# Fitting a minibinder to a Morchella autophagy-related protein

A proline sits in a loop at the middle of this binding site, with a pair of valines shortly before it and a pair of serines just after. The target is an autophagy-related protein from Morchella, possibly just one domain of it, and the binder is a 72-residue miniprotein that meets it with two helices.

Target sequence: MFKDDFNFAIRQEKYMAIMKKYPKCVPIVCESGSRGLHHMCRREFSVERTQTLAGVMWRIRRDAKVSETEALFVMVDGVVQPSSIEMGIIYDWAKDEDGWLYITYVKENTFGEEVKEVKEA

Starting binder: NDPNMTPADRRQYEAMLAGLLRLVREVDRRLARARRAGASYEELVAIAKEYSRRYRPQKADILALLREVRSR

Predicted structure:
Amino acid sequence: MFKDDFNFAIRQEKYMAIMKKYPKCVPIVCESGSRGLHHMCRREFSVERTQTLAGVMWRIRRDAKVSETEALFVMVDGVVQPSSIEMGIIYDWAKDEDGWLYITYVKENTFGEEVKEVKEA
Amino acid sequence: NDPNMTPADRRQYEAMLAGLLRLVREVDRRLARARRAGASYEELVAIAKEYSRRYRPQKADILALLREVRSR
């Protein structure tokens, strides 16, 4: 995951770079919370503050190949977010100390349960 | 994928999950209405915070059921 791949200093550096390029946008790290889901084409991106989560979910469905008939949920700090919320609101109270907003997409049945590591049987 | 889950456990799980999802849909409609009515940033934040406060205990109850079933 992004926090495993980069230490705090590097994550802050990446945040500053994306904010320099898009100074009025919300910097997002978007990662899978379910083992069976495809990863994002790009897990780091920015959106307008007034962009609703619904618009972000469209990008997730496209990249993770989640059909319109499949349930999809987005969590922040383990709480499923309503699709009509503006990303700027989520950002202001849930951004990380490194400057990024971390969001996790899941299928209904995972609910952010810790995935048990299963040794190959 | 819960081999210890009885039919009664499954009914309880599904009822609790349905309740949590109703909460999510209710707050979603509330936010949409507030935005259309020109609600202030602070009003929208208040709705989101109230929702989070209600969501967390309900999720915790679902997770407690799953732990109990798995401990059998």

At the outset, the binder's first helix reaches that proline, Pro82, along with the target's Ser83, Ser84, Glu86 and Phe111. The second helix covers the target's Val79, Val80 and Ile89.

Every structure and binding outcome here is a prediction, with no experiment behind it. Each variant is built on the best design so far and compared with it. Swaps always refer to the binder.

## Y41L, L44V and R56H

This variant is predicted to associate with the target far less readily than the starting design. It has no reliable pose, so we only know what the old side chains do. In the second helix, Tyr41 and Leu44 cover the target's Ile89, Tyr41 hydrogen-bonds to Asp92, and Arg56 bonds to the backbone of Asp77. All the replacements are shorter and may fall out of reach.

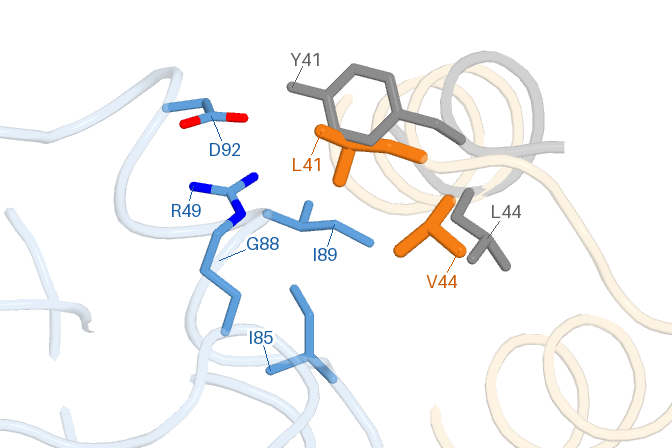
Y41L and L44V laid onto the earlier pose near Ile89 and Asp92, with old side chains gray, new ones orange and target residues blue. In every panel, a dashed line is a polar contact in that particular model; the text counts only contacts that most of the models share.

## R35K and S52I

With these swaps, predicted recognition of the target is better. In the first helix, Lys35 keeps the arginine's salt bridge to the target's Glu86. In the second, Ser52 only grazes Val79, whereas Ile52 rests against the target's Trp93. A greasy side chain meeting an aromatic ring is a plausible gain, though neither swap is tested alone. Both carry forward.

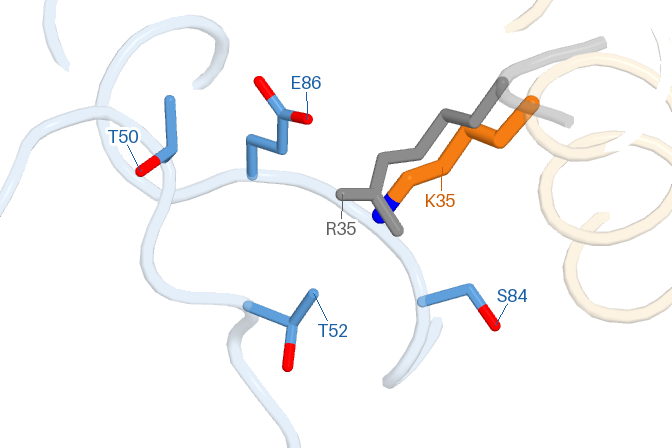
R35K beside the target's Thr52, Ser84 and Glu86.

## Y41F and L66N

Under Y41F and L66N, computed affinity moves sharply downward. Phe41 still touches the target's Ile89, but without a hydroxyl it loses the hydrogen bond to Asp92, and the pose shifts. Position 66, late in the second helix, has no lasting target contact before or after. The missing bond is the visible suspect, although asparagine could also unsettle the helix.

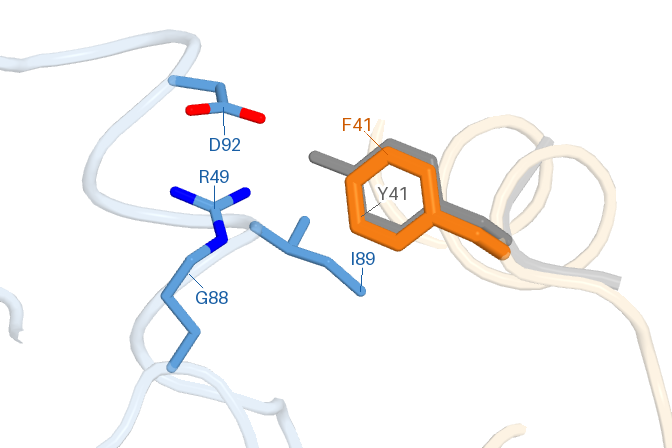
Y41F with the target's Ile89 and Asp92.

## D28S, L31V and Y51T

This variant is modelled as a much weaker binder, with no dependable pose. The binder's Asp28 normally hydrogen-bonds to the side chains and backbone of the target's Ser83 and Ser84. Leu31 leans on Pro82 and Ile85, while Tyr51 covers Val79 and Val80 and bonds to the latter's backbone. Shrinking all three probably strips support from both sides of the proline.

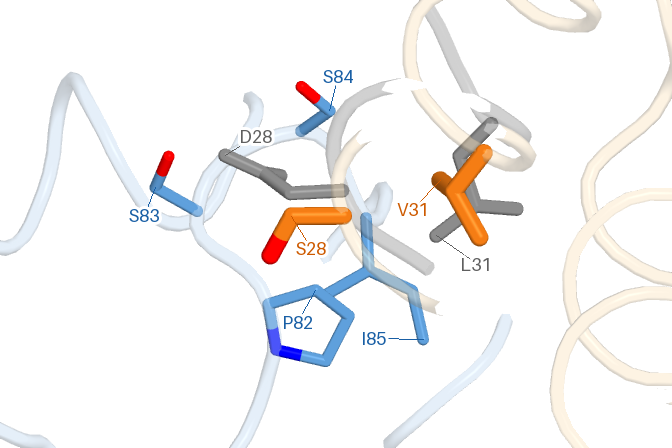
D28S and L31V laid onto the earlier pose beside the target's Pro82, Ser83, Ser84 and Ile85.

## Y55I and L66K

This pair's predicted affinity appears far lower, and no convincing pose emerges. The binder's Tyr55, one turn along from Tyr51, also lies against the target's Val79 and Val80 and hydrogen-bonds to the Val80 backbone. Isoleucine is greasy, but its side chain cannot supply that bond. Leu66 has no stable contact to lose, so suspicion leans toward position 55.

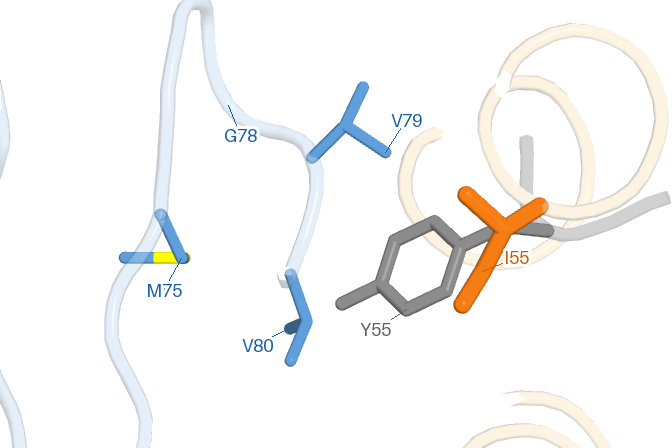
Y55I near the target's Gly78, Val79 and Val80.

## L17V, K35I and Y51G

The model has this variant associating much less readily than the best design so far, without a trustworthy pose. Valine shortens the side chain that meets the target's Phe111, isoleucine removes the charge that pairs with Glu86, and glycine deletes the ring over Val79 and Val80. Any of these could be costly.

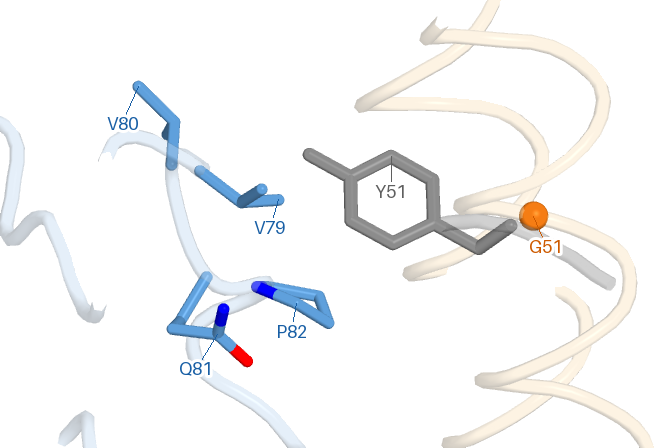
Y51G laid onto the earlier pose along the target's Val79 to Pro82.

## D28G and L31S

Here predicted recognition is far poorer, and the binder cannot be placed reliably. Glycine has no side chain to offer the target's Ser83 and Ser84, and serine is a small, polar substitute for the leucine against Pro82 and Ile85. Tyr51 is untouched this time, which suggests that the Asp28 and Leu31 pair matters in its own right.

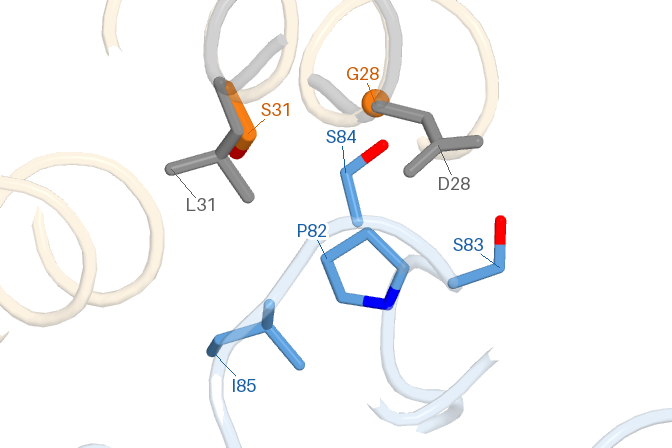
D28G and L31S laid onto the earlier pose next to the target's Pro82 through Ile85.

## V24Q and L66R

These swaps send computed affinity steeply down. The binder's Val24 sits against the target's Val80, but Gln24 merely brushes Val80 and Asn109. Arg66 gains only glancing contact with Thr110 and Glu113. Trading a snug hydrophobic contact for a longer, polar side chain may explain the drop.

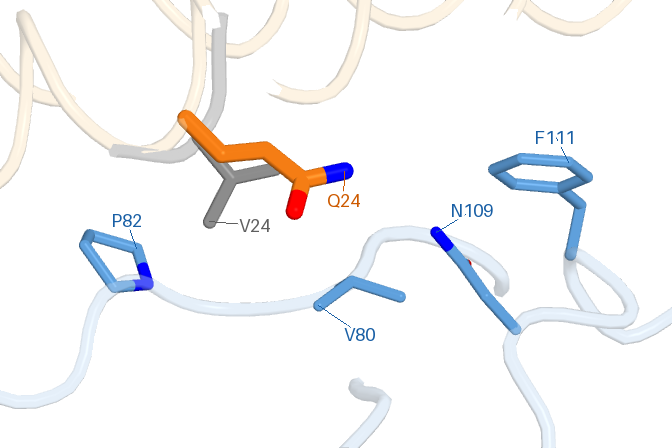
V24Q among the target's Val80, Pro82, Asn109 and Phe111.

## V27Y, K35R and R54Q

This variant is predicted to be a stronger binder than the best design so far. Restored to position 35, arginine keeps the Glu86 salt bridge and also lies against the target's Thr52. Tyr27 touches Pro82 more lightly than valine does, and position 54 stays clear of the target.

Elsewhere, the binder's Asp28 gains a backbone hydrogen bond to Ser84, and Leu31 now reaches that serine too. A closer fit around this loop may be the benefit, but no single swap can claim it. All three are kept.

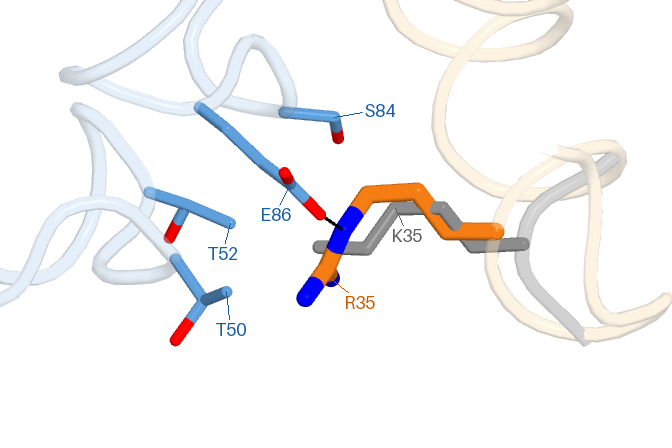
K35R with the target's Thr52, Ser84 and Glu86.

## L31T, A32L and V45I

Modelled affinity seems much lower for this trio. Where Leu31 nestles against the target's Pro82, Ser84 and Ile85, threonine only skims the last two. Leu32 makes firmer contact with Ser84 than alanine does, but Ile45 is looser on Ile89 than valine. The binder also loses Asp28's bond to the Ser83 side chain and Arg35's contact with Thr52, so the new leucine apparently cannot replace the old one.

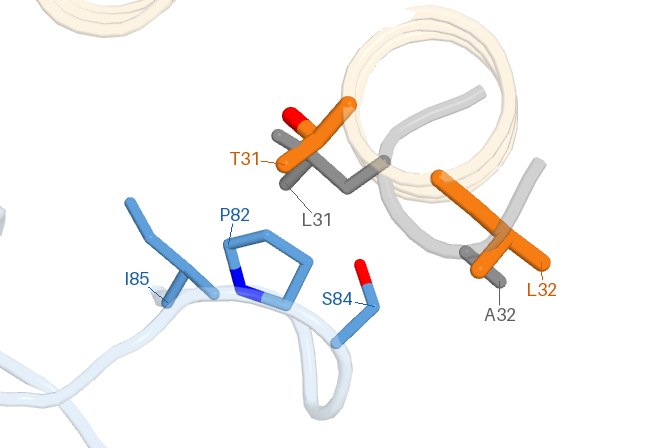
L31T and A32L against the target's Pro82, Ser84 and Ile85.

## A48I and Y55R

The A48I and Y55R variant is expected to associate far less readily. Ile48 reaches the target's Ile85 and Trp93, where alanine only grazes Ile85 and Ile89. Arg55 keeps Val79 but gives up both the contact and the hydrogen bond with Val80, and the pose shifts. The added bulk at 48 could be displacing the helix, or the lost tyrosine could be letting it slide.

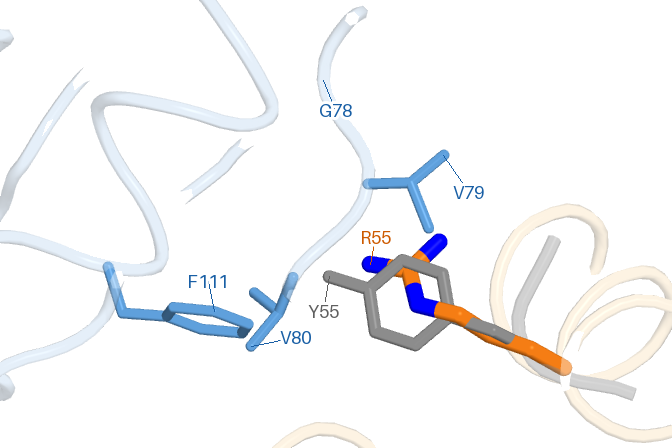
Y55R near the target's Val79, Val80 and Phe111.

## Y27F and Y51T

Recognition, as computed, is much poorer with this pair. Phe27 loses the tyrosine's faint touch on the target's Pro82. The larger change is at 51, where tyrosine spans Val79, Val80 and Pro82 and bonds to the Val80 backbone, while threonine holds no lasting contact. Threonine has a hydroxyl too, but probably too little reach to use it.

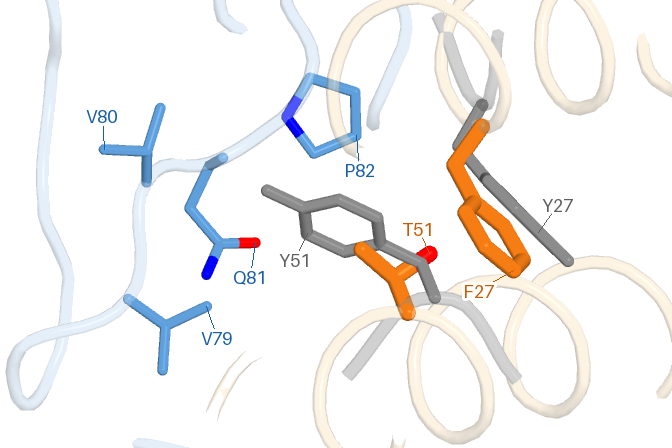
Y51T and Y27F beside the target's Val79, Val80 and Pro82.

## Y51L and Y55Q

Under these swaps, predicted affinity falls a long way and the pose moves. Gln55 preserves the tyrosine's contacts with the target's Val79 and Val80, hydrogen bond included. Leu51 retains only Pro82, losing the valines and its own bond to Val80. That points toward Tyr51 as the costlier loss, without showing that glutamine at 55 is harmless.

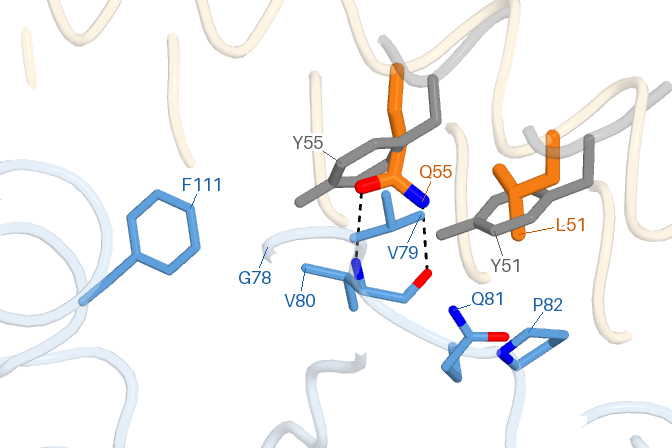
Y55Q and Y51L along the target's Val79, Val80 and Pro82.

## V45S and K59N

This variant comes out as a stronger binder in the model. Ser45 loosens valine's contact with the target's Ile89. Lys59 bonds to the backbone of Gly78 and touches Gly112, whereas Asn59 bonds to the backbone of Lys116 and rests against Val118, in the target's C-terminal tail.

The binder's Tyr13 also gains a bond to the Gly112 backbone and Val24 reaches Pro82, though Tyr51 loses some packing against Val80. A small, neutral amide may suit the tail's exposed backbone, but the swaps are not tested separately. Both carry forward.

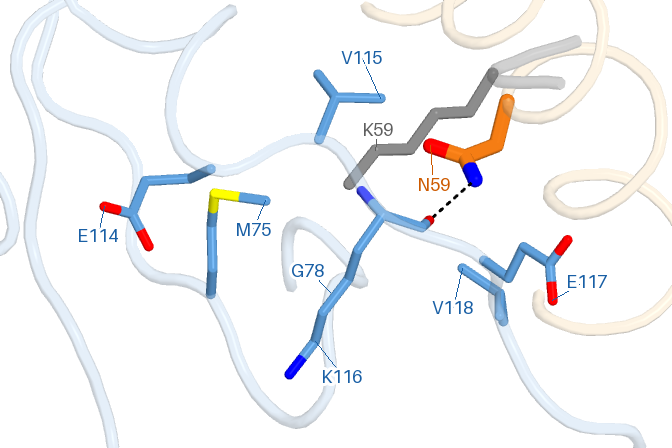
K59N with the target's Gly78, Lys116 and Val118.

## I52E and L63Y

This variant's computed affinity looks lower than that of the best design so far. Ile52 touches the target's Val79, Trp93 and Ala121, while glutamate keeps only Trp93. Tyr63 retains leucine's contacts with Val115, Lys116 and Glu117, and adds hydrogen bonds to the backbone of Val115 and Glu117. Placing a charge in the greasy spot at 52 may cost more than those bonds return.

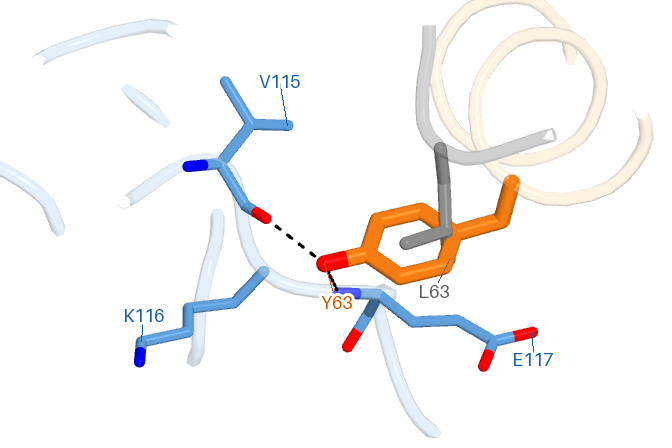
L63Y alongside the target's Val115, Lys116 and Glu117.

## L44D and N59D

With these aspartates, the binder is predicted to associate less readily. Asp44 still touches the target's Ile89, as leucine does, but brings a negative charge close to Glu86. Asp59 forms a salt bridge with Lys116 in place of asparagine's backbone bond and Val118 contact. Repulsion at 44, a looser hold on the tail, or both could outweigh the new charge pair.

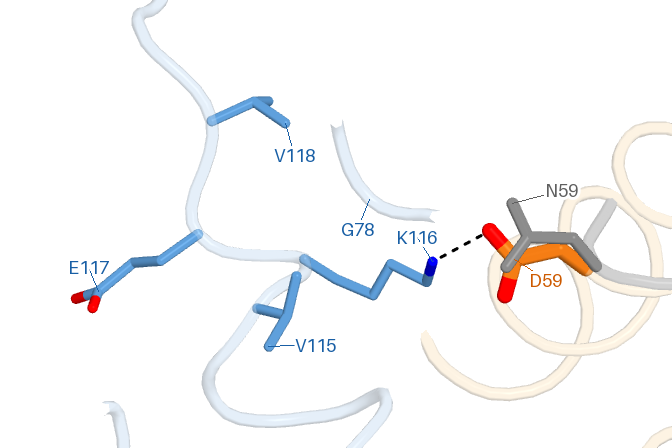
N59D near the target's Lys116 and Val118.

## Y13W, V24S and S45G

Predicted recognition is far poorer here, and the binder takes a different pose. Trp13 lies against the target's Phe111 instead of bonding to the Gly112 backbone. Ser24 keeps Val80 but loses Pro82, and Gly45 trades a faint touch on Ile89 for a backbone bond to Trp93. With the whole binder repositioned, these contacts cannot say which swap is responsible.

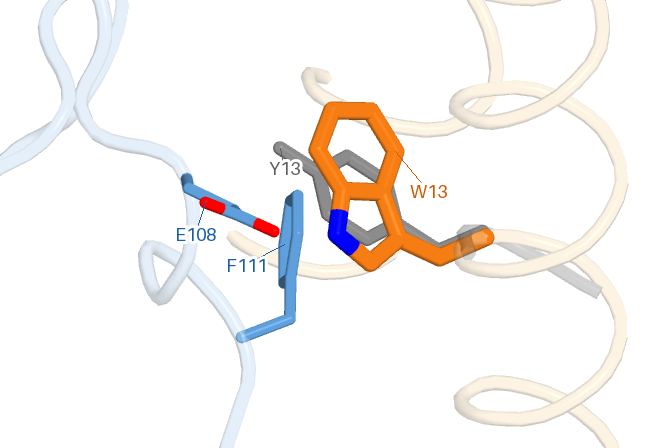
Y13W near the target's Glu108 and Phe111, with the old binder laid onto the new pose.

## The final design

The best design overall is the V45S and K59N variant, which also carries V27Y, S52I and R54Q, with position 35 back at arginine. It is predicted to bind far better than the start, with a confidently modelled interface.

Final binder: NDPNMTPADRRQYEAMLAGLLRLVREYDRRLARARRAGASYEELSAIAKEYIRQYRPQNADILALLREVRSR

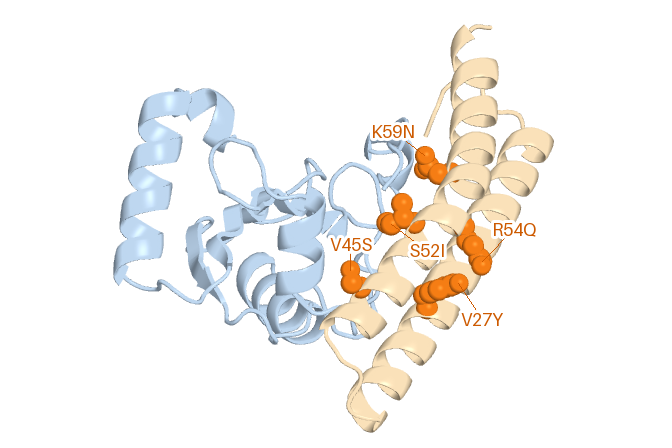
The final complex, with the target pale blue, the binder pale orange and side chains that differ from the start as orange spheres.

## What this target wants

Because the swaps come in groups, each preference is an inference. Around the target's Val79 to Ile85 loop, the predictions favor binder tyrosines at 51 and 55, combining broad packing with hydrogen bonds to the Val80 backbone. They also favor Asp28 for the serines, and hydrophobic Val24 and Leu31 against Pro82.

Farther along, they favor a positive charge at 35 facing Glu86, Tyr41 bonding to Asp92, Leu44 on Ile89 and a greasy isoleucine at 52 by Trp93. Leu17 and Leu20 cover the target's Phe111. Its tail is met by a neutral Asn59, by Leu63 and Leu66, and by Arg56 and Arg67, which pair with Glu120 and Glu117.

The predictions argue against shrinking the side chains at 28, 31 and 51, dropping the hydroxyl at 41, making 24 polar, or putting acids at 44 and 52. They also caution against chasing a new hydrogen bond or salt bridge while giving up the close fit around it.